# Variants of a minibinder against a bacterial T9SS type A sorting domain-containing protein

The target was a bacterial T9SS type A sorting domain-containing protein.

Target sequence: NDKESRLSVYPSFVDHEVNIKGIPQTDSPTKIYIFNSSGEVLYIKEVYDNKQITVDCSGFNAGVYFVKVVSGNISMSERFIKK

Starting binder sequence: SLRAKQQMKVLKQLIKVMKKSAKQVDGAILKEAFKEIARRSKEIIKEIAEGGDEEDVNDEITGILDDVNALKKYASDKNKKKLEKLAKKLKKLQ

Predicted starting complex, target first:
Amino acid sequence: NDKESRLSVYPSFVDHEVNIKGIPQTDSPTKIYIFNSSGEVLYIKEVYDNKQITVDCSGFNAGVYFVKVVSGNISMSERFIKK
Amino acid sequence: SLRAKQQMKVLKQLIKVMKKSAKQVDGAILKEAFKEIARRSKEIIKEIAEGGDEEDVNDEITGILDDVNALKKYASDKNKKKLEKLAKKLKKLQ
Repeated sequence: NDKESRLSVYPSFVDHEVNIKGIPQTDSPTKIYIFNSSGEVLYIKEVYDNKQITVDCSGFNAGVYFVKVVSGNISMSERFIKK
Repeated sequence: SLRAKQQMKVLKQLIKVMKKSAKQVDGAILKEAFKEIARRSKEIIKEIAEGGDEEDVNDEITGILDDVNALKKYASDKNKKKLEKLAKKLKKLQ
């Protein structure tokens, strides 16, 4: 039986930091990307556990951002709004 | 549980106020922010209905409370008061 992960990105209206929780537990390293609405990648991190991550978004322009988490065959995404 | 049912009820009311506020505010960023919180609240309702972990649900509700606190000043006076009441109810249910 698999443990189902659900990607959680909060808050949704971000001032300085966004939290990413629910990273899947797989045998593969996990890559976390944050990109803007134009597809520009602003953040890449490779992790080897499923611990919560906090990302400093202070330098991000106001707009819509997407979080993509890729681990093995699993791909998950969520979005947030930077103010 | 009764707590879970009350959480879903309050979140449904929050969604209505957020959608109304999205129509009333100026600027694409604010409109998207109110819409995103409504979308996220719908996902939390689904998680509660599916028997999701209480600690995970509480963390997500805390995020909603932070969002409401950041956005309420952009809502109309009427909707700001509604958001404050709903946030208070959600906090008591945690």

All structures and changes in binding came from computation, and none was measured.

## Helix 2 and the target's strands

The A33->G, R40->L variant was predicted to be a far worse binder than the parent sequence, here the starting design. In the parent, A33 rested against target F13, while R40 hydrogen-bonded to the backbone of target V9 and R79 and formed a salt bridge with target E78. The variant could not be placed reliably. Glycine may have loosened helix 2, and leucine cannot make arginine's polar bonds.

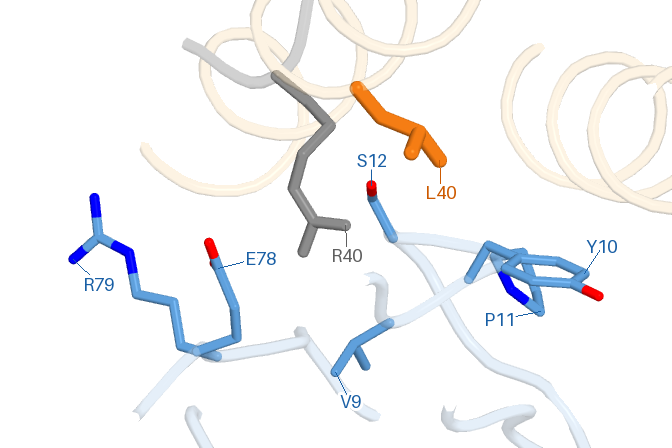
R40->L near target V9, E78 and R79, with the old side chain in gray, the new one in orange and target residues in blue. In every panel, a dashed line is a polar contact in that particular model; the text counts only contacts that most of the models share.

On its own, R40->L decreased the binder's predicted affinity. The bound arrangement was again uncertain, but loss of the arginine's charge and hydrogen bond donors was a likely cause. The smaller drop suggested that A33->G had added to the previous loss.

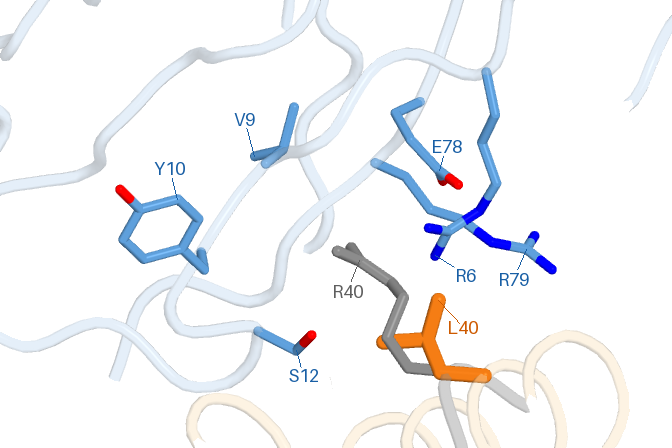
R40->L beside target R6, V9, E78 and R79.

After L30->M, modelled binding moved neither up nor down appreciably. Binder L30 only grazed target F13, whereas methionine packed against it. The added contact brought no evident benefit, and the edit was not retained.

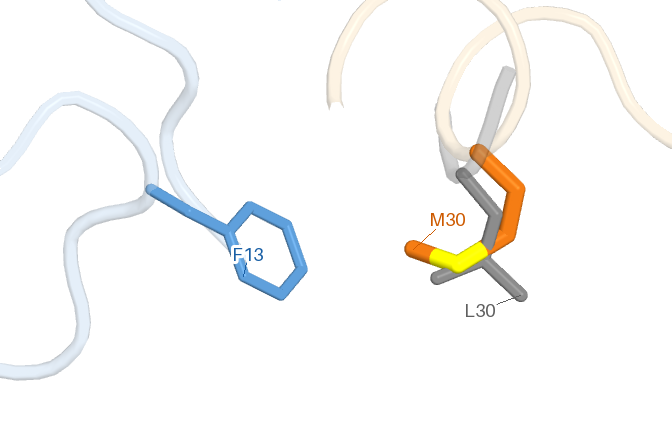
L30->M next to target F13.

## Charged positions on helices 2 and 3

R39->K with D59->E produced predicted binding roughly equivalent to that of the parent sequence. On helix 2, K39 kept the salt bridge to target E78 without arginine's close approach to the like-charged target R79. On helix 3, E59 kept the bridge to target K21 and added a hydrogen bond to target Y10. Elsewhere, binder E36 met target S12, and binder E43 came near the similarly acidic target E78. Conserving both charges probably preserved binding, but neither edit was kept.

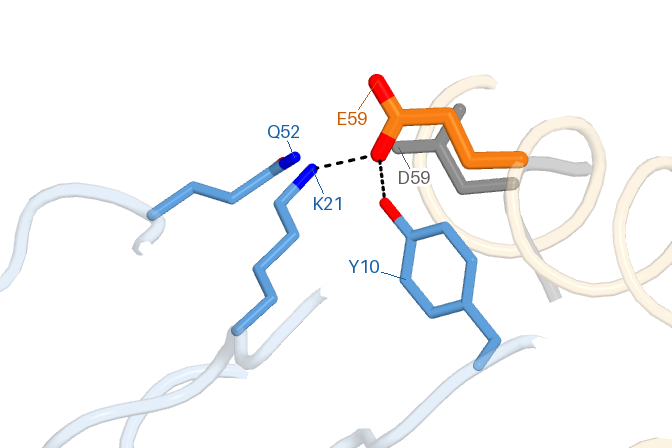
D59->E with target Y10, K21 and Q52.

The R39->K, R40->Y variant was a worse binder than the parent sequence in the prediction. No dependable complex emerged. Since K39 had just been tolerated, suspicion fell on the tyrosine, whose neutral ring could not reproduce R40's salt bridge to target E78 and was unlikely to match its backbone hydrogen bonds.

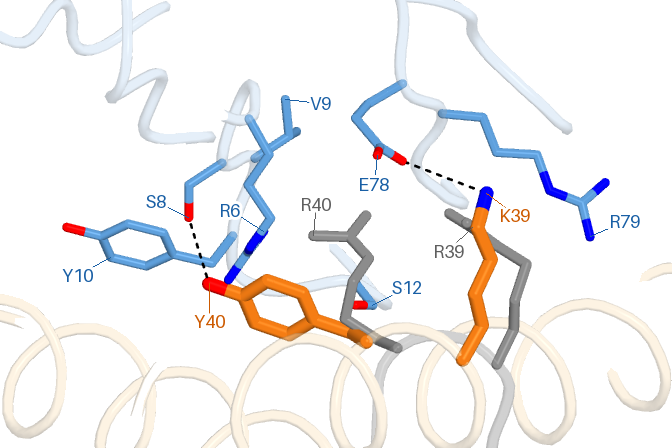
R40->Y and R39->K near target V9, E78 and R79.

Together, I29->D and D59->E sharply decreased computed affinity. The variant's position on the target was unresolved. In the parent, I29 of helix 2 lay against target G63, a loop glycine with no side chain to complement a charge. With E59 tolerated earlier, the likelier cause was aspartate replacing this hydrophobic contact.

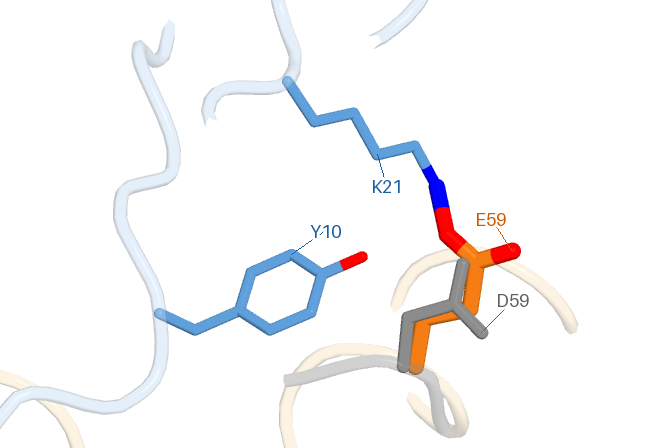
D59->E beside target Y10 and K21.

Predicted binding moved steeply downward after R40->M with E43->R. No trustworthy placement was obtained, so the explanation rested on the parent's contacts. Methionine lacks R40's polar groups, and arginine at binder position 43 put a positive charge where glutamate had paired with target R6. Both edits may have contributed.

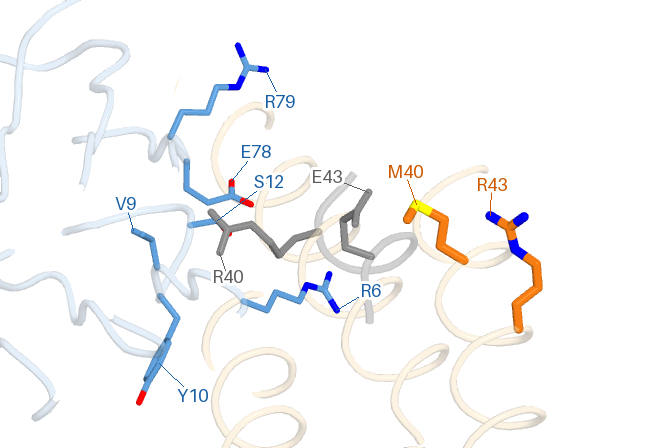
R40->M and E43->R, overlaid on the parent's pose, near target R6, V9, E78 and R79.

## The target loop from P11 to F13

D67->V produced far looser predicted binding than the parent sequence. From helix 3, D67 had packed against target P11 and S12 and hydrogen-bonded to the S12 side chain and the backbone of S12 and F13. The variant's binding geometry was uncertain, but valine's side chain cannot accept hydrogen bonds, so the binder probably lost an anchor on this loop.

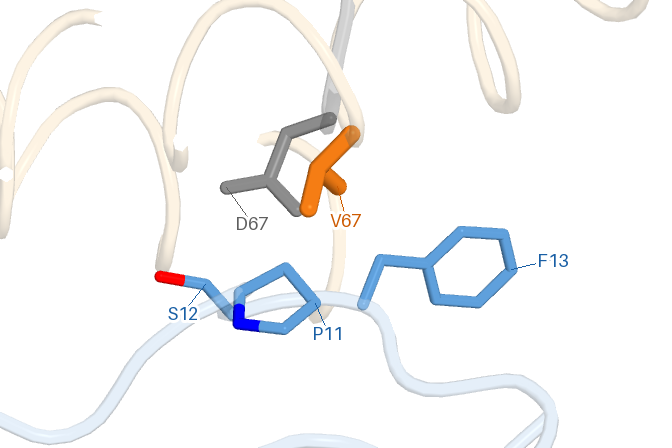
D67->V, overlaid on the parent's pose, with target P11, S12 and F13.

The A33->I variant was modelled as a worse binder than the parent sequence. Alanine's methyl group had fitted against target F13, and the branched isoleucine may have been too bulky there. Without a reliable structure of the complex, crowding remained an inference.

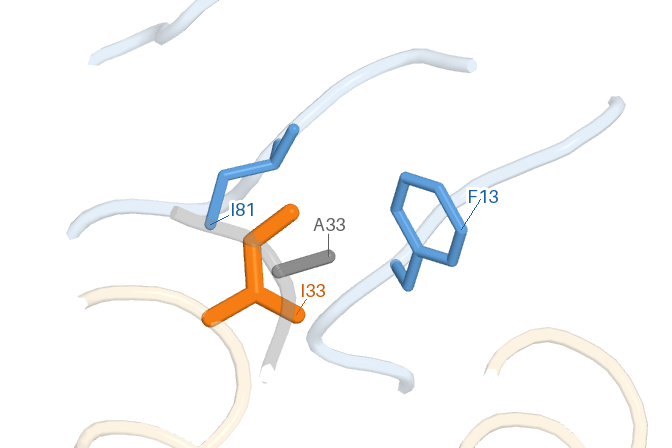
A33->I near target F13 and I81.

## Salt bridges to target R6, K21 and R79

E32->A with E43->Q greatly increased the binder's predicted affinity. On helix 2, E32 had formed a salt bridge with target R79, and E43 with target R6. Afterward, A32 only brushed target I81, while Q43 hydrogen-bonded to target R6 and E78. A neutral amide can both donate and accept hydrogen bonds, which may suit a spot between opposite charges, although neither edit was tested alone. This variant became the parent sequence.

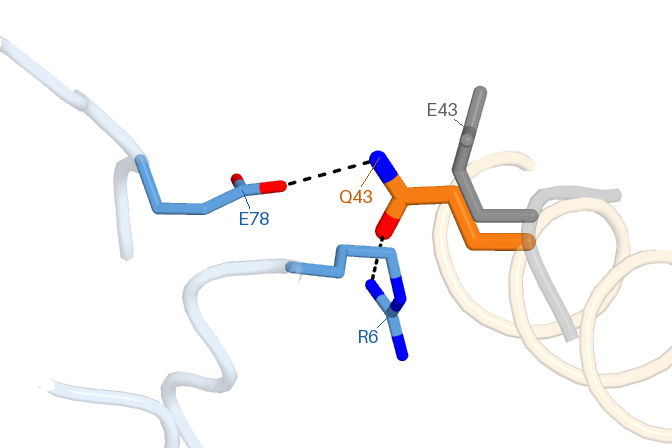
E43->Q with target R6 and E78.

Relative to the new parent sequence, computed binding moved downward after D59->Q. Binder D59 had packed against target Y10 and formed a salt bridge with target K21, whereas glutamine offered only a hydrogen bond to K21. Around target R6, binder E50 replaced E47 as the salt-bridge partner, and binder K46 brought a like charge close. Given the earlier tolerance of glutamate, position 59 appeared to favor a negative charge.

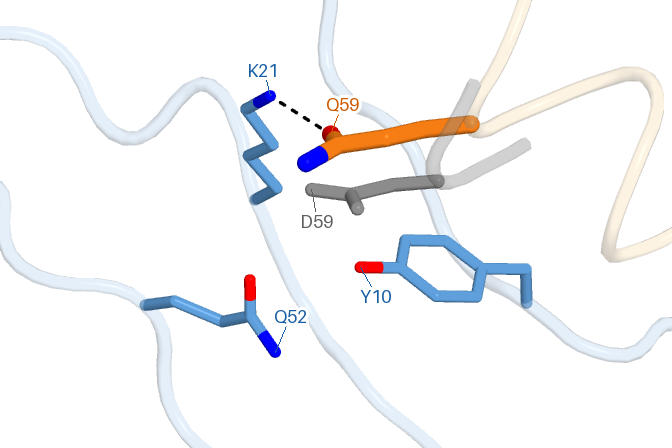
D59->Q near target Y10, K21 and Q52.

A32->E with E36->V gave much looser modelled binding than the parent sequence. The restored E32 regained its salt bridge to target R79 and touched target I81. V36 still packed against both, but lacked E36's bridge to R79. Binder R39 also lost its packing against target R79, and the same rearrangement around target R6 recurred. An acid at position 32 apparently could not substitute for one at 36, though the cost of each edit was not separated.

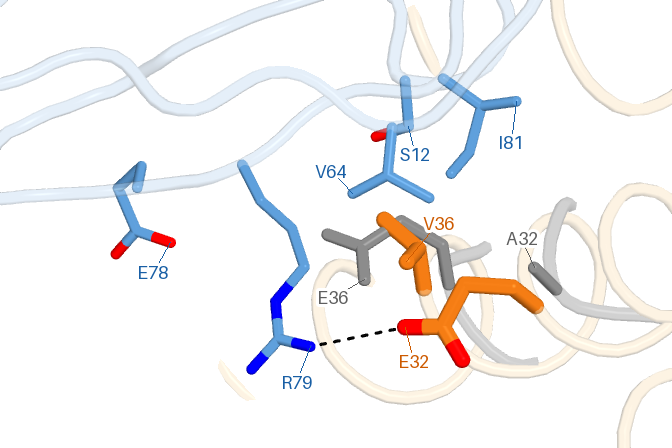
E36->V and A32->E with target S12, E78, R79 and I81.

## Loop contacts and the periphery

The I29->Q variant was predicted to bind far worse than the parent sequence. Glutamine gained a hydrogen bond to the backbone of target K82 but gave up isoleucine's packing against target G63. Together with the earlier aspartate variant, this suggested that position 29 needed a hydrophobic side chain.

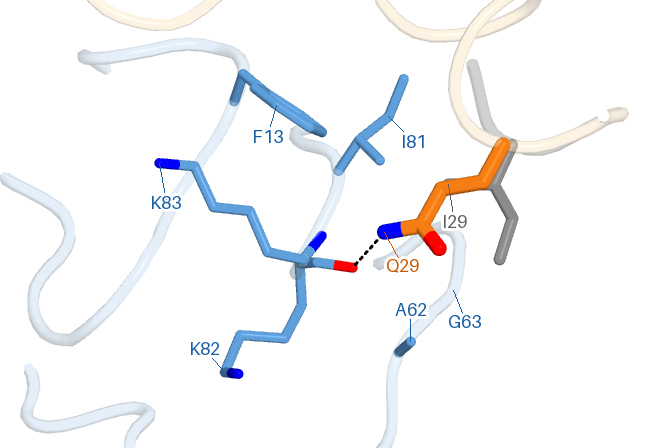
I29->Q near target G63, I81 and K82.

Q24->K with E55->D left predicted affinity essentially unaltered. Neither position 24 on helix 1 nor position 55 on helix 3 made lasting contact with the target, before or after, which was consistent with the result. The edits were not carried forward.

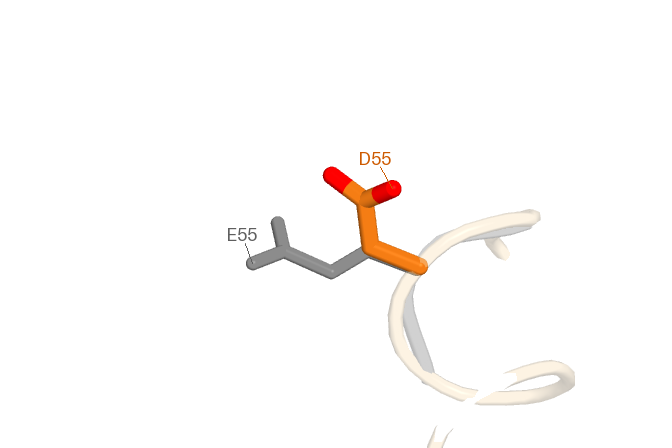
E55->D, with no target residue close enough to be drawn.

Modelled binding moved upward after L30->I with D66->Q. On helix 2, I30 packed against target F13, which leucine had only skimmed. On helix 3, position 66 remained in marginal contact with target P11, and elsewhere binder E47 lost its salt bridge to target R6. Methionine at position 30 had also reached F13 without benefit, so contact alone did not explain the gain. Isoleucine's shape or removal of the charge at 66 may have mattered. Both edits entered the parent sequence.

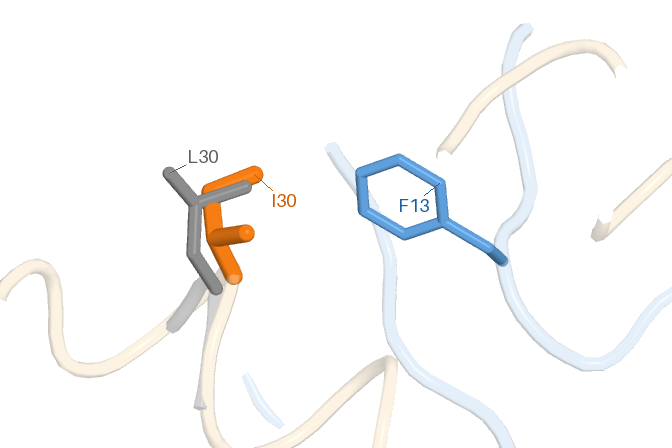
L30->I beside target F13.

I37->S produced tighter predicted binding than that parent sequence and was retained. Both side chains made only glancing contact with target S12, so direct contacts did not account for the result. Binder A33 gained packing against target I81 and binder E36 against target S12, while binder D67 lost its packing against target P11. The smaller residue may have let helix 2 settle closer.

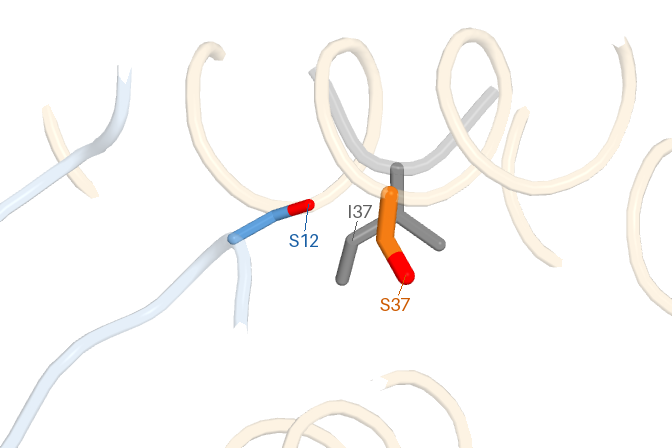
I37->S next to target S12.

## The interface as a whole

The best design carried L30->I, E32->A, I37->S, E43->Q and D66->Q. It was predicted to bind far better than the starting design, with a confidently modelled interface.

Final binder sequence: SLRAKQQMKVLKQLIKVMKKSAKQVDGAIIKAAFKESARRSKQIIKEIAEGGDEEDVNDEITGILQDVNALKKYASDKNKKKLEKLAKKLKKLQ

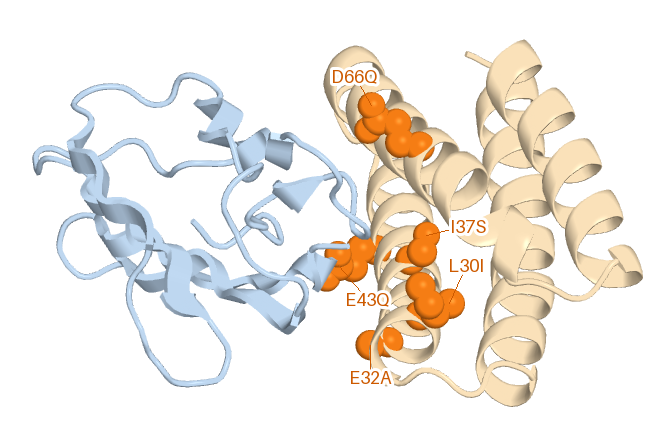
The final complex, with the target in pale blue, the binder in pale orange and side chains that differ from the start as orange spheres.

The predictions favored a binder that held the target's backbone with polar side chains: arginine at 40 for target V9 and R79, with a salt bridge to target E78, and aspartate at 67 for target S12 and F13. Around these, they favored an acid at 59 facing target K21 and probably one at 36 facing target R79, and accepted arginine or lysine at 39. The preferred nonpolar contacts were isoleucine at 29 against target G63 and a small alanine at 33 against target F13, which binder I30, A70 and L71 also surrounded.

More salt bridges were not always better, as the predictions preferred alanine at 32 with glutamine at 43 to the original glutamates. They also preferred a small serine at 37, and I30 paired with Q66. They disfavored polar or charged residues at 29, added bulk at 33, hydrophobic or aromatic replacements for R40, and loss of the carboxylate at 59 or 67.